# Mutating a nanobody against the small subunit of a phage terminase

The surface covered by this nanobody combined helices bearing nonpolar side chains, a short loop, a stretch of strands and exposed aspartates. It belonged to a putative P27-family phage terminase small subunit from Bacillales.

Target sequence: MAHEYKPKNIRKKAAKDVFYTLANELEKVNKLNDKTYLIINNFALLEQIKLDLIDDIRARGVVELFKNGSQEMMRDNKSVDKVMNTIERQRRLLAELRLTPASEREIVGMVATVEESDEFEKY

Starting nanobody: QLQLVESGGGLVQAGGSLRLSCTASGSTFLMGWFRQGPGKEREFVASILIPLGLHYYVDSVKGRFTISRDNAKNTLYLQMNSLKSEDTAVYYCAARADRSGAGLTHWGKGTRVTVSS

A model of the two together, with the target as the first chain:
């Protein structure tokens, strides 16, 4: 049976895919409803925000040069703290859904993580 | 107090390779490499956000330098390939253990890299 819940205010395909996977996993256990819809839509919105923050960090770096008159200092790209906050908020939302361990592993495997292994492991 | 120890510097011919190491005495949230060439100001080379493995390089080293980490040894690496004479510098490791947003707060003593023509 197709469910009728659709992602709201989500434009990125990767974030929509996370939404639909969460909806499907909840449907399997009869937990897809108006309350859990809000949770999974927020989770997917956070995924979209996280992807944008990661893109910013990749483009501008982890630290930035800050100039104040003749003085220069390094400070964090503000997206660094925001991305860490987004990850923690997603962890809390995922816990609220009380998915089975198998379902939770599937979602964790889908969300954006930037592993240094792609650059560290030059075969 | 977080301490950073660099190693791996030396003399190398242009076109050659070196790998720098930086071992941290405690936990790290972000780390980076900086360098100071003769008569120049210290400049950024590369950085990494440890929890996510997100990295960034100054344009002059992209494609030639690779930052990586061995978590078990608490060690940051800078693999430097296709070295040029302008890469000659003292290379410094920098880090911060927390999420304060204050940039890089702890610095090593540096390791010298000399690239001969």
């Amino acid at each position: 049976m197709a469910h009728e819940y659709k992602p709201k205010n989500i434009r990125k395909k990767a974030a929509k895919d996370v939404f639909y996977t969460l909806a499907n996993e909840l449907e399997k256990v009869n937990k897809l409803n108006d309350k859990t819809y809000l949770i999974i839509n927020n989770f997917a919105l956070l995924e979209q925000i996280k992807l944008d923050l990661i893109d910013d960090i990749r483009a501008r770096g982890v630290v930035e040069l800050f100039k104040n008159g003749s003085q220069e200092m390094m400070r964090d790209n503000k997206s660094v703290d925001k991305v860490m906050n987004t990850i923690e908020r997603q962890r809390r939302l995922l816990a609220e859904l009380r998915l089975t361990p198998a379902s939770e592993r599937e979602i964790v495997g889908m969300v954006a993580t930037v592993e240094e292994s792609d650059e560290f492991e030059k075969y | 107090q977080l301490q950073l120890v660099e190693s791996g510097g030396g003399l190398v011919q242009a076109g050659g390779s070196l790998r720098l190491s930086c071992t941290a005495s405690g936990s790290t949230f972000l780390m980076g490499w900086f360098r100071q060439g003769p008569g120049k100001e210290r400049e950024f080379v590369a950085s990494i956000l440890i929890p996510l493995g997100l990295h960034y390089y100054v344009d002059s080293v992209k494609g030639r330098f690779t930052i990586s980490r061995d978590n078990a040894k608490n060690t940051l690496y800078l693999q430097m390939n296709s070295l040029k004479s302008e890469d000659t510098a003292v290379y410094y490791c920098a880090a911060r253990a927390d999420r304060s947003g204050a940039g890089l707060t702890h610095w090593g003593k540096g390791t010298r890299v000399t690239v001969s023509s």

All structures and outcomes were computed, and none was measured by experiment. Residues are numbered sequentially along each chain, without an antibody numbering scheme. Every mutation was made in the binder, and each design was built from and compared with the incumbent, the best design so far.

## Leucine 54 to phenylalanine

As a result of changing leucine 54 to phenylalanine, predicted affinity fell sharply. The leucine had rested against the target's helical Ile54, Ile57 and Arg58 and its loop residue Val114. The mutant could not be placed reliably, perhaps because a rigid ring was too bulky for this site.

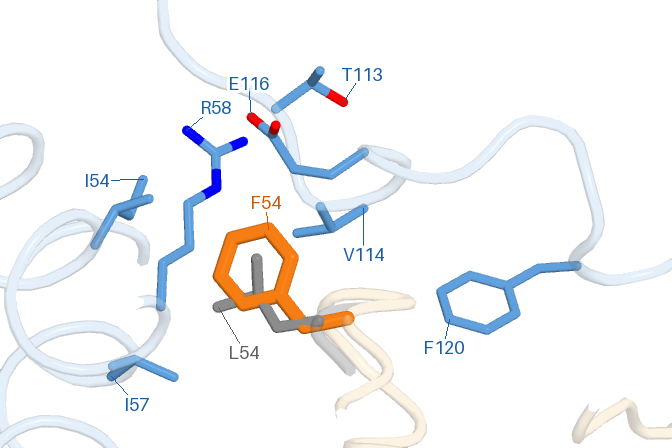
Leucine 54 to phenylalanine, with the old side chain gray, the new one orange, and target residues including Ile54, Ile57 and Arg58 blue. Dashes in these pictures mark polar contacts in a single prediction; only those that persist from model to model count as bonds in the text.

## Glycine 103 to asparagine

With glycine 103 changed to asparagine, the binder's modelled hold was far weaker. The glycine backbone had hydrogen-bonded to target Asp76, and the mutant gave no dependable complex. Glycine permits close approaches and unusual backbone angles, either of which this bond may have required.

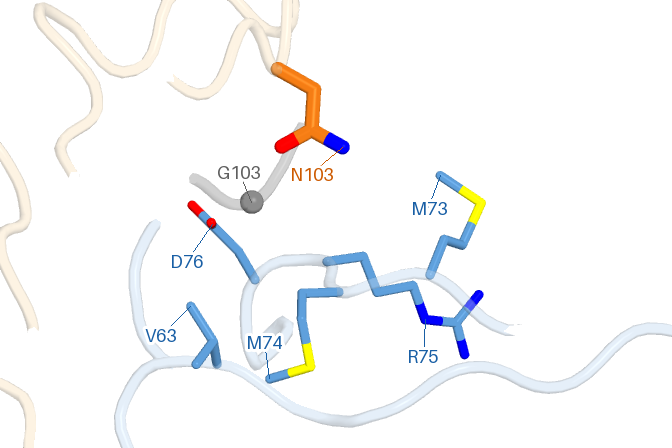
Glycine 103 to asparagine, overlaid on the earlier pose near target Met74, Arg75 and Asp76.

## Leucine 52 to tyrosine

Mutating leucine 52 to tyrosine gave a large loss of predicted affinity. The leucine had lain against Val83 and Ile87 on a target helix, whereas the mutant's position was uncertain. A longer, hydroxyl-tipped ring probably suited this nonpolar patch poorly.

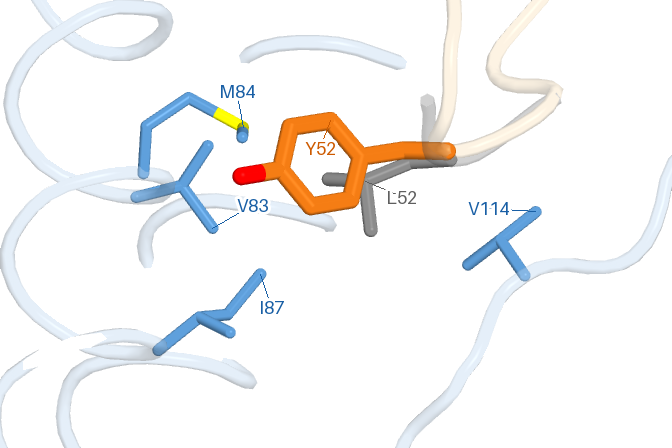
Leucine 52 to tyrosine, overlaid on the earlier pose beside target Val83, Met84 and Ile87.

## Leucine 54 to valine

Put simply, changing leucine 54 to valine was predicted to make the binder stick more tightly. Valine, shorter by one carbon, kept the contacts with target Ile54, Ile57 and Arg58 but gave up Val114. Binder Ser47 now lay against target Val62 and hydrogen-bonded to its backbone, and binder Leu52 reached target Thr113, although binder Leu49 lost target Val62 and Val80.

The smaller side chain may have let its neighbors settle more favorably, which would also fit the poor result with phenylalanine. This design became the incumbent.

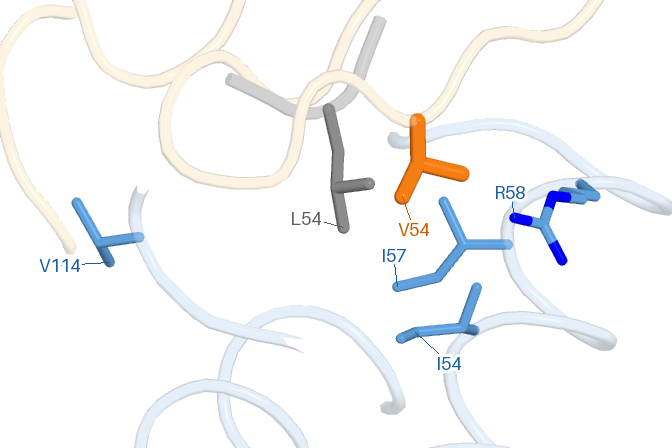
Leucine 54 to valine beside target Ile54, Ile57, Arg58 and Val114.

## Glycine 101 to histidine

In predicted binding, the glycine 101 to histidine design was severely impaired. The glycine had shared a backbone-to-backbone hydrogen bond with target Asp76. No trustworthy arrangement emerged with histidine, possibly because its ring could not be accommodated where the two main chains met.

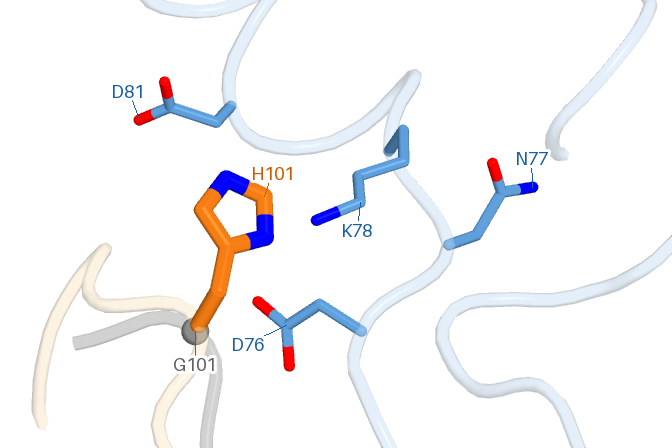
Glycine 101 to histidine, overlaid on the earlier pose near target Asp76, Asn77 and Lys78.

## Leucine 52 to tyrosine, alongside Val54

Computed binding strength for leucine 52 to tyrosine seemed far lower than for the incumbent. The leucine had by now been touching target Ile54, Val83, Ile87 and Thr113, and tyrosine again left the complex unresolved. Shortening binder residue 54 had apparently not made the ring acceptable.

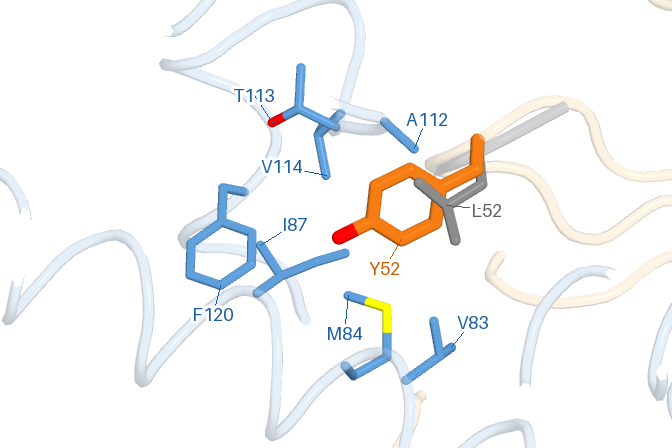
Leucine 52 to tyrosine, overlaid on the earlier pose near target Val83, Ile87 and Thr113.

## Tyrosine 56 to aspartate

As a result of mutating tyrosine 56 to aspartate, predicted affinity decreased. The ring had spanned target Ala59, Arg60 and Gly61, where a helix ran into a loop, but aspartate reached only Gly61. Binder Ser47 and Gly101 lost their hydrogen bonds to the target backbone, and binder Leu104 left target Val63.

Binder Leu49 regained target Val62 and Val80, evidently without compensating. A broad side chain seemed more useful here than a negative charge, even beside an arginine.

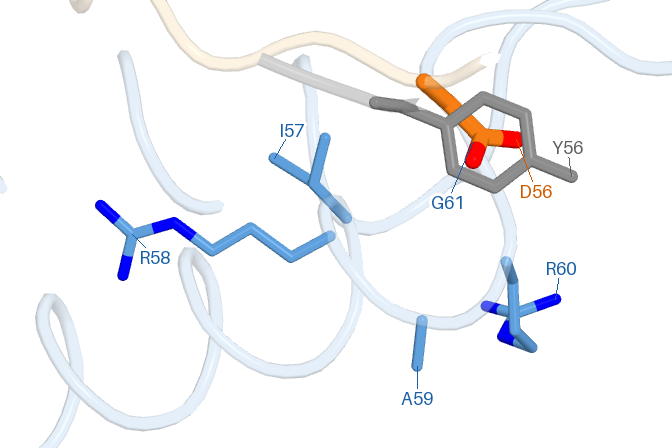
Tyrosine 56 to aspartate beside target Ala59, Arg60 and Gly61.

## Arginine 96 to lysine

In the arginine 96 to lysine design, the binder's predicted hold was much weaker. The arginine had formed a salt bridge with target Asp76, and the mutant had no well-defined placement. Since lysine kept the charge, the site probably depended on arginine's reach or its flat guanidinium group, which can engage both carboxylate oxygens.

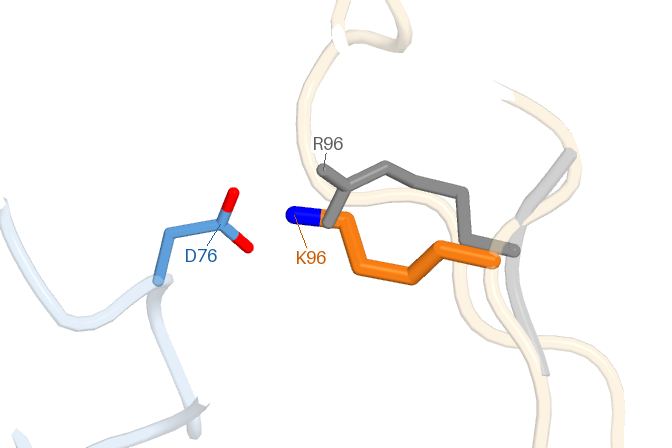
Arginine 96 to lysine, overlaid on the earlier pose beside target Asp76.

## Phenylalanine 29 to tyrosine and isoleucine 50 to valine

Together, phenylalanine 29 to tyrosine and isoleucine 50 to valine gave a gain in predicted affinity. Either ring at position 29 lay against target Val80 and Met84, and neither residue at position 50 touched the target consistently. The binder shifted, bringing its Leu49 onto target Val80 and its Val54 onto target Val114, while its Leu52 left target Thr113.

The shift also put binder Glu41 near the like-charged target Glu72. These mixed changes did not clearly explain the gain, and neither mutation could be credited alone. Both were carried forward.

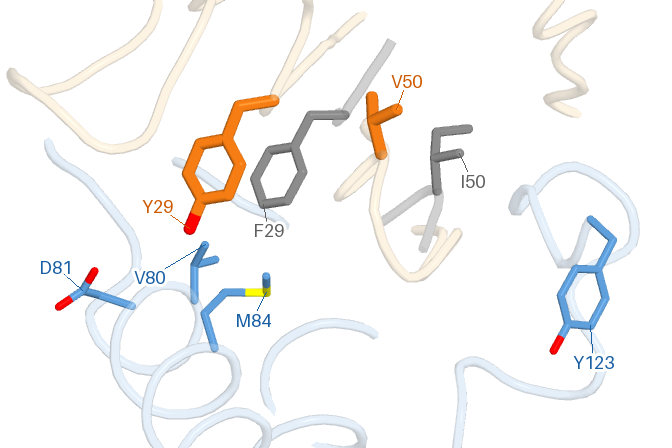
Phenylalanine 29 to tyrosine and isoleucine 50 to valine, with target Val80, Met84 and Tyr123.

## Leucine 52 to tyrosine and tyrosine 56 to isoleucine

Combining leucine 52 to tyrosine with tyrosine 56 to isoleucine was expected to make the binder stick far less tightly. Binder Leu52 had contacted target Val83, Met84, Ile87 and Val114, while binder Tyr56 had covered target Ala59 through Gly61. No credible complex remained. Tyr52 had been harmful alone, so the result said little about isoleucine.

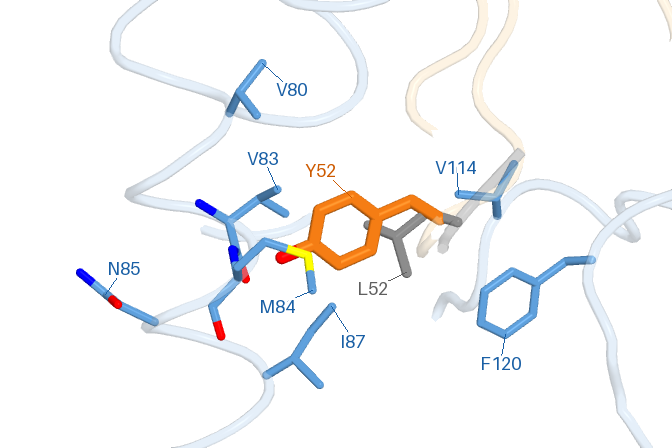
Leucine 52 to tyrosine, overlaid on the earlier pose near target Val83, Met84, Ile87 and Val114.

## Histidine 55 to threonine and leucine 104 to tyrosine

In modelled binding, the design with histidine 55 to threonine and leucine 104 to tyrosine was impaired. The histidine had only grazed target Ile57 and Arg58, and threonine grazed Arg58 alone. The leucine had met target Val63 and Met74 on the strands, whereas tyrosine kept only Val63.

The binder moved, so that its Tyr29 lost target Met84 and its Ser47 lost the hydrogen bond to target Val62. These losses may have outweighed binder Leu49 regaining that valine and binder Glu41 parting from target Glu72. The mutations' separate effects remained unknown.

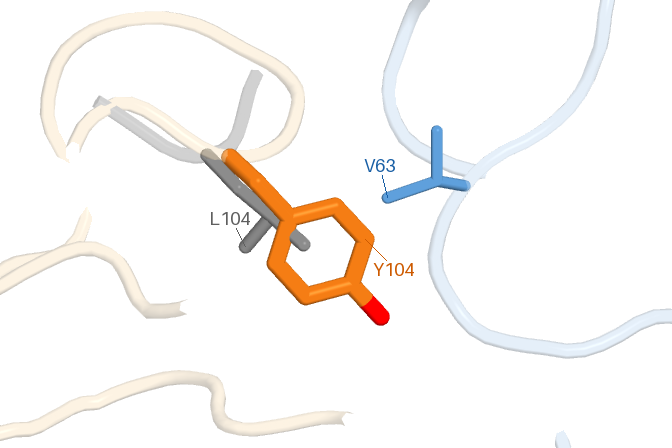
Leucine 104 to tyrosine beside target Val63, with the old binder overlaid on the new pose.

## Arginine 96 to lysine, alongside Tyr29 and Val50

Predicted binding strength for arginine 96 to lysine seemed far below the incumbent's. Arginine had still been paired with target Asp76, and the lysine design again could not be positioned with confidence. The repetition supported the inference that geometry mattered as well as charge.

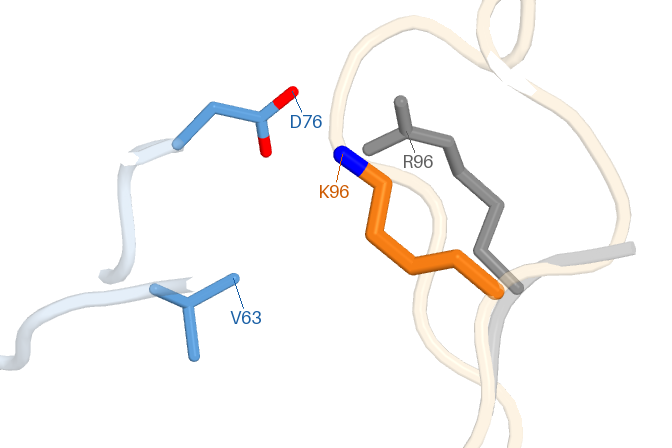
Arginine 96 to lysine, overlaid on the earlier pose near target Val63 and Asp76.

## Serine 47 to tryptophan and isoleucine 48 to leucine

As a result of changing serine 47 to tryptophan and isoleucine 48 to leucine, computed affinity dropped steeply. The serine had nestled against target Val62 and bonded to its backbone, while the isoleucine had merely brushed it. The mutant lacked a reliable binding mode. Replacing a small hydroxyl with a bulky indole was a plausible cause, but was not tested separately.

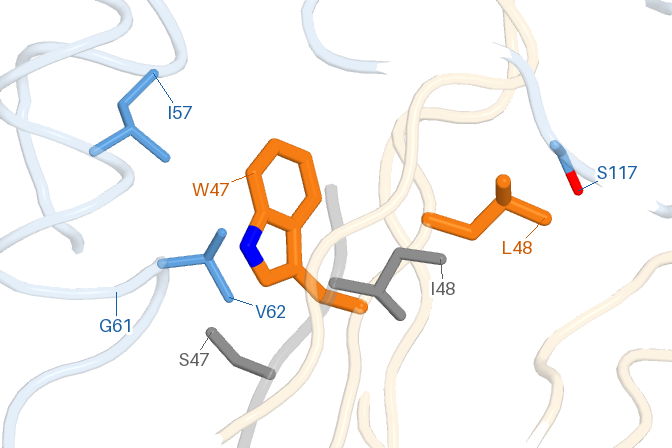
Serine 47 to tryptophan and isoleucine 48 to leucine near target Gly61 and Val62.

## Arginine 99 to serine

In the arginine 99 to serine design, the binder's computed hold was weaker. Arginine had formed a salt bridge with target Asp81 and hydrogen-bonded to that residue's backbone and to target Asn85. Serine scarcely reached Asp81 and was presumably too short, as well as uncharged, to sustain this network. Elsewhere, binder Leu52 gained target Ile54, and binder Val54 lost target Val114.

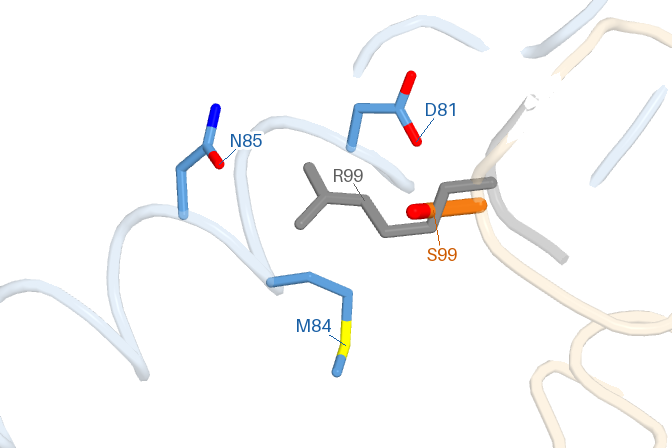
Arginine 99 to serine beside target Asp81, Met84 and Asn85.

## Tyrosine 29 to phenylalanine and proline 51 to serine

Pairing tyrosine 29 to phenylalanine with proline 51 to serine gave a large predicted loss of affinity. The ring at position 29 still met target Val80 and Met84. Proline had also pressed against Met84, whereas serine only skimmed it and target Val114. Losing proline's nonpolar surface and rigidity may have mattered, although the accompanying reversion could have contributed.

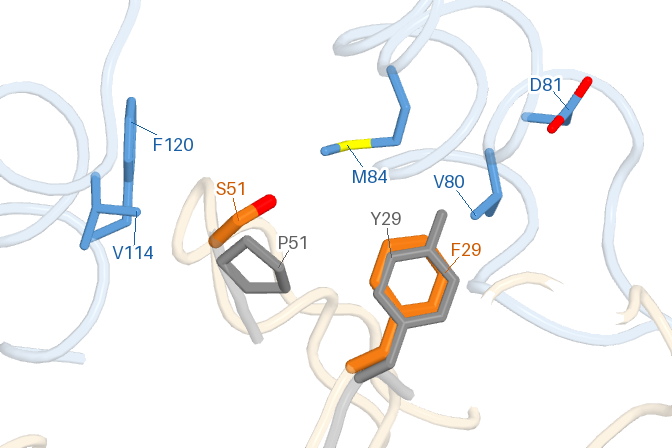
Tyrosine 29 to phenylalanine and proline 51 to serine near target Val80, Met84 and Val114.

## Leucine 49 to phenylalanine and valine 54 to tyrosine

Put simply, leucine 49 to phenylalanine with valine 54 to tyrosine made the modelled binder stick much less tightly. The leucine had touched target Val80, and the valine target Ile54, Ile57, Arg58 and Val114. No convincing complex was obtained. Crowding would agree with the earlier result for a ring at binder position 54, but either mutation could have been responsible.

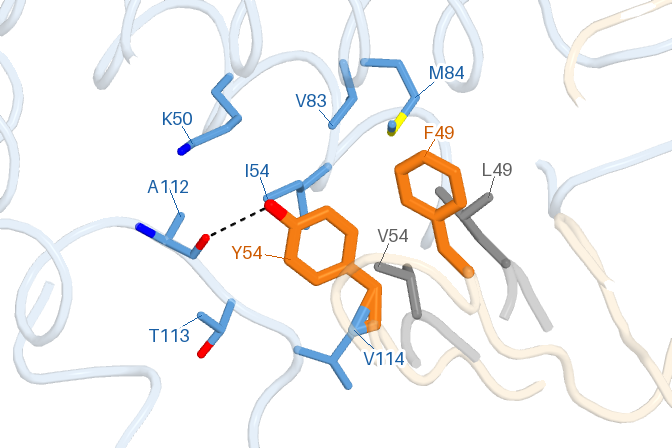
Leucine 49 to phenylalanine and valine 54 to tyrosine, with target Ile54, Val83, Met84 and Val114.

## Tyrosine 29 to asparagine and arginine 96 to alanine

In predicted binding, the design with tyrosine 29 to asparagine and arginine 96 to alanine was greatly impaired. It removed both the ring that had covered target Val80 and Met84 and the charge that had paired with target Asp76. Its placement was uncertain, and the cost could not be divided between the mutations.

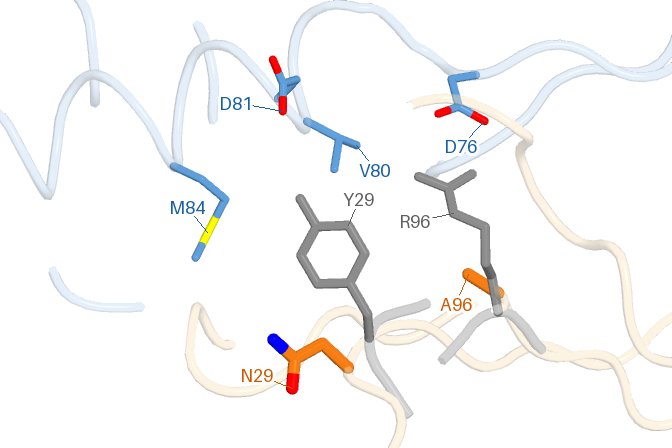
Tyrosine 29 to asparagine and arginine 96 to alanine, overlaid on the earlier pose near target Asp76, Val80 and Met84.

## Glycine 53 to asparagine

Predicted binding strength for glycine 53 to asparagine seemed higher than for the incumbent. Glycine had made only glancing contact with target Val114, whereas asparagine rested against target Glu115. Binder Tyr29 and Pro51 both gained target Tyr123, although binder Leu49 lost target Val80 and binder Val54 lost target Val114. Wider engagement of the target's C-terminal loop may explain the gain, and the mutation was kept.

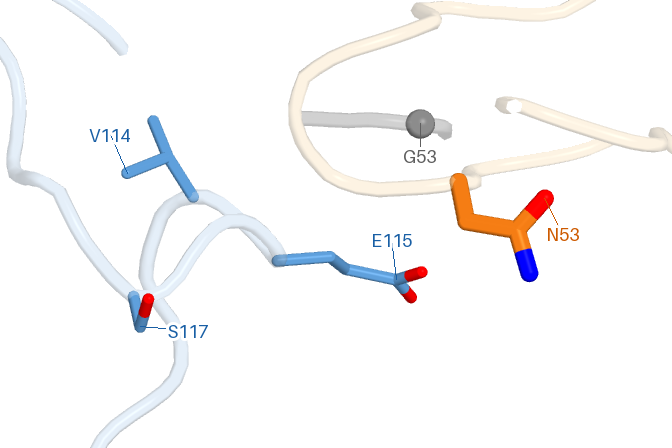
Glycine 53 to asparagine beside target Val114, Glu115 and Ser117.

## The final design and the target's preferences

The best design combined leucine 54 to valine, phenylalanine 29 to tyrosine, isoleucine 50 to valine and glycine 53 to asparagine. Its predicted binding was far better than that of the start, and its interface was modelled with confidence.

Final sequence: QLQLVESGGGLVQAGGSLRLSCTASGSTYLMGWFRQGPGKEREFVASILVPLNVHYYVDSVKGRFTISRDNAKNTLYLQMNSLKSEDTAVYYCAARADRSGAGLTHWGKGTRVTVSS

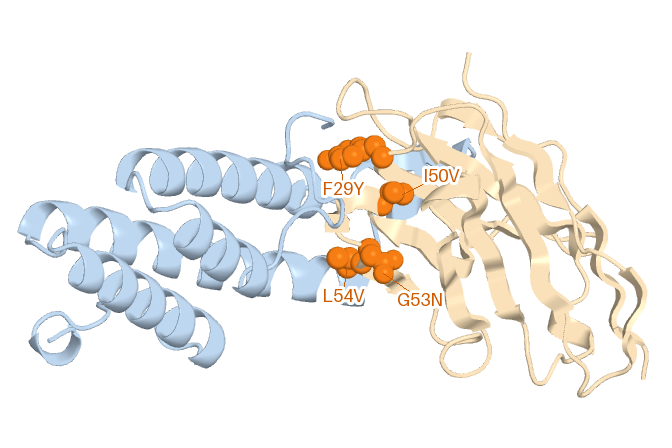
The final complex, with the target pale blue, the binder pale orange and side chains that differ from the start as orange spheres.

Against the target's helices, the predictions favored compact nonpolar binder residues, namely Pro51, Leu52 and Val54, flanked by aromatic rings at positions 29 and 56. They also favored binder Asn53 beside target Glu115, a small Ser47 at target Val62, and Leu104 on the strands. The evidence for positions 29, 47, 51 and 104 came only from contacts and paired mutations.

For the polar contacts, the predictions favored binder Arg96 opposite target Asp76 and binder Arg99 opposite target Asp81 and Asn85. They also favored keeping binder Gly101 and Gly103, although of these only Gly103 showed a hydrogen bond in the final model. The changes they disfavored were aromatic rings at binder positions 52 and 54, histidine at 101, asparagine at 103, aspartate at 56, and shorter replacements for either arginine, even a lysine that preserved the charge at 96.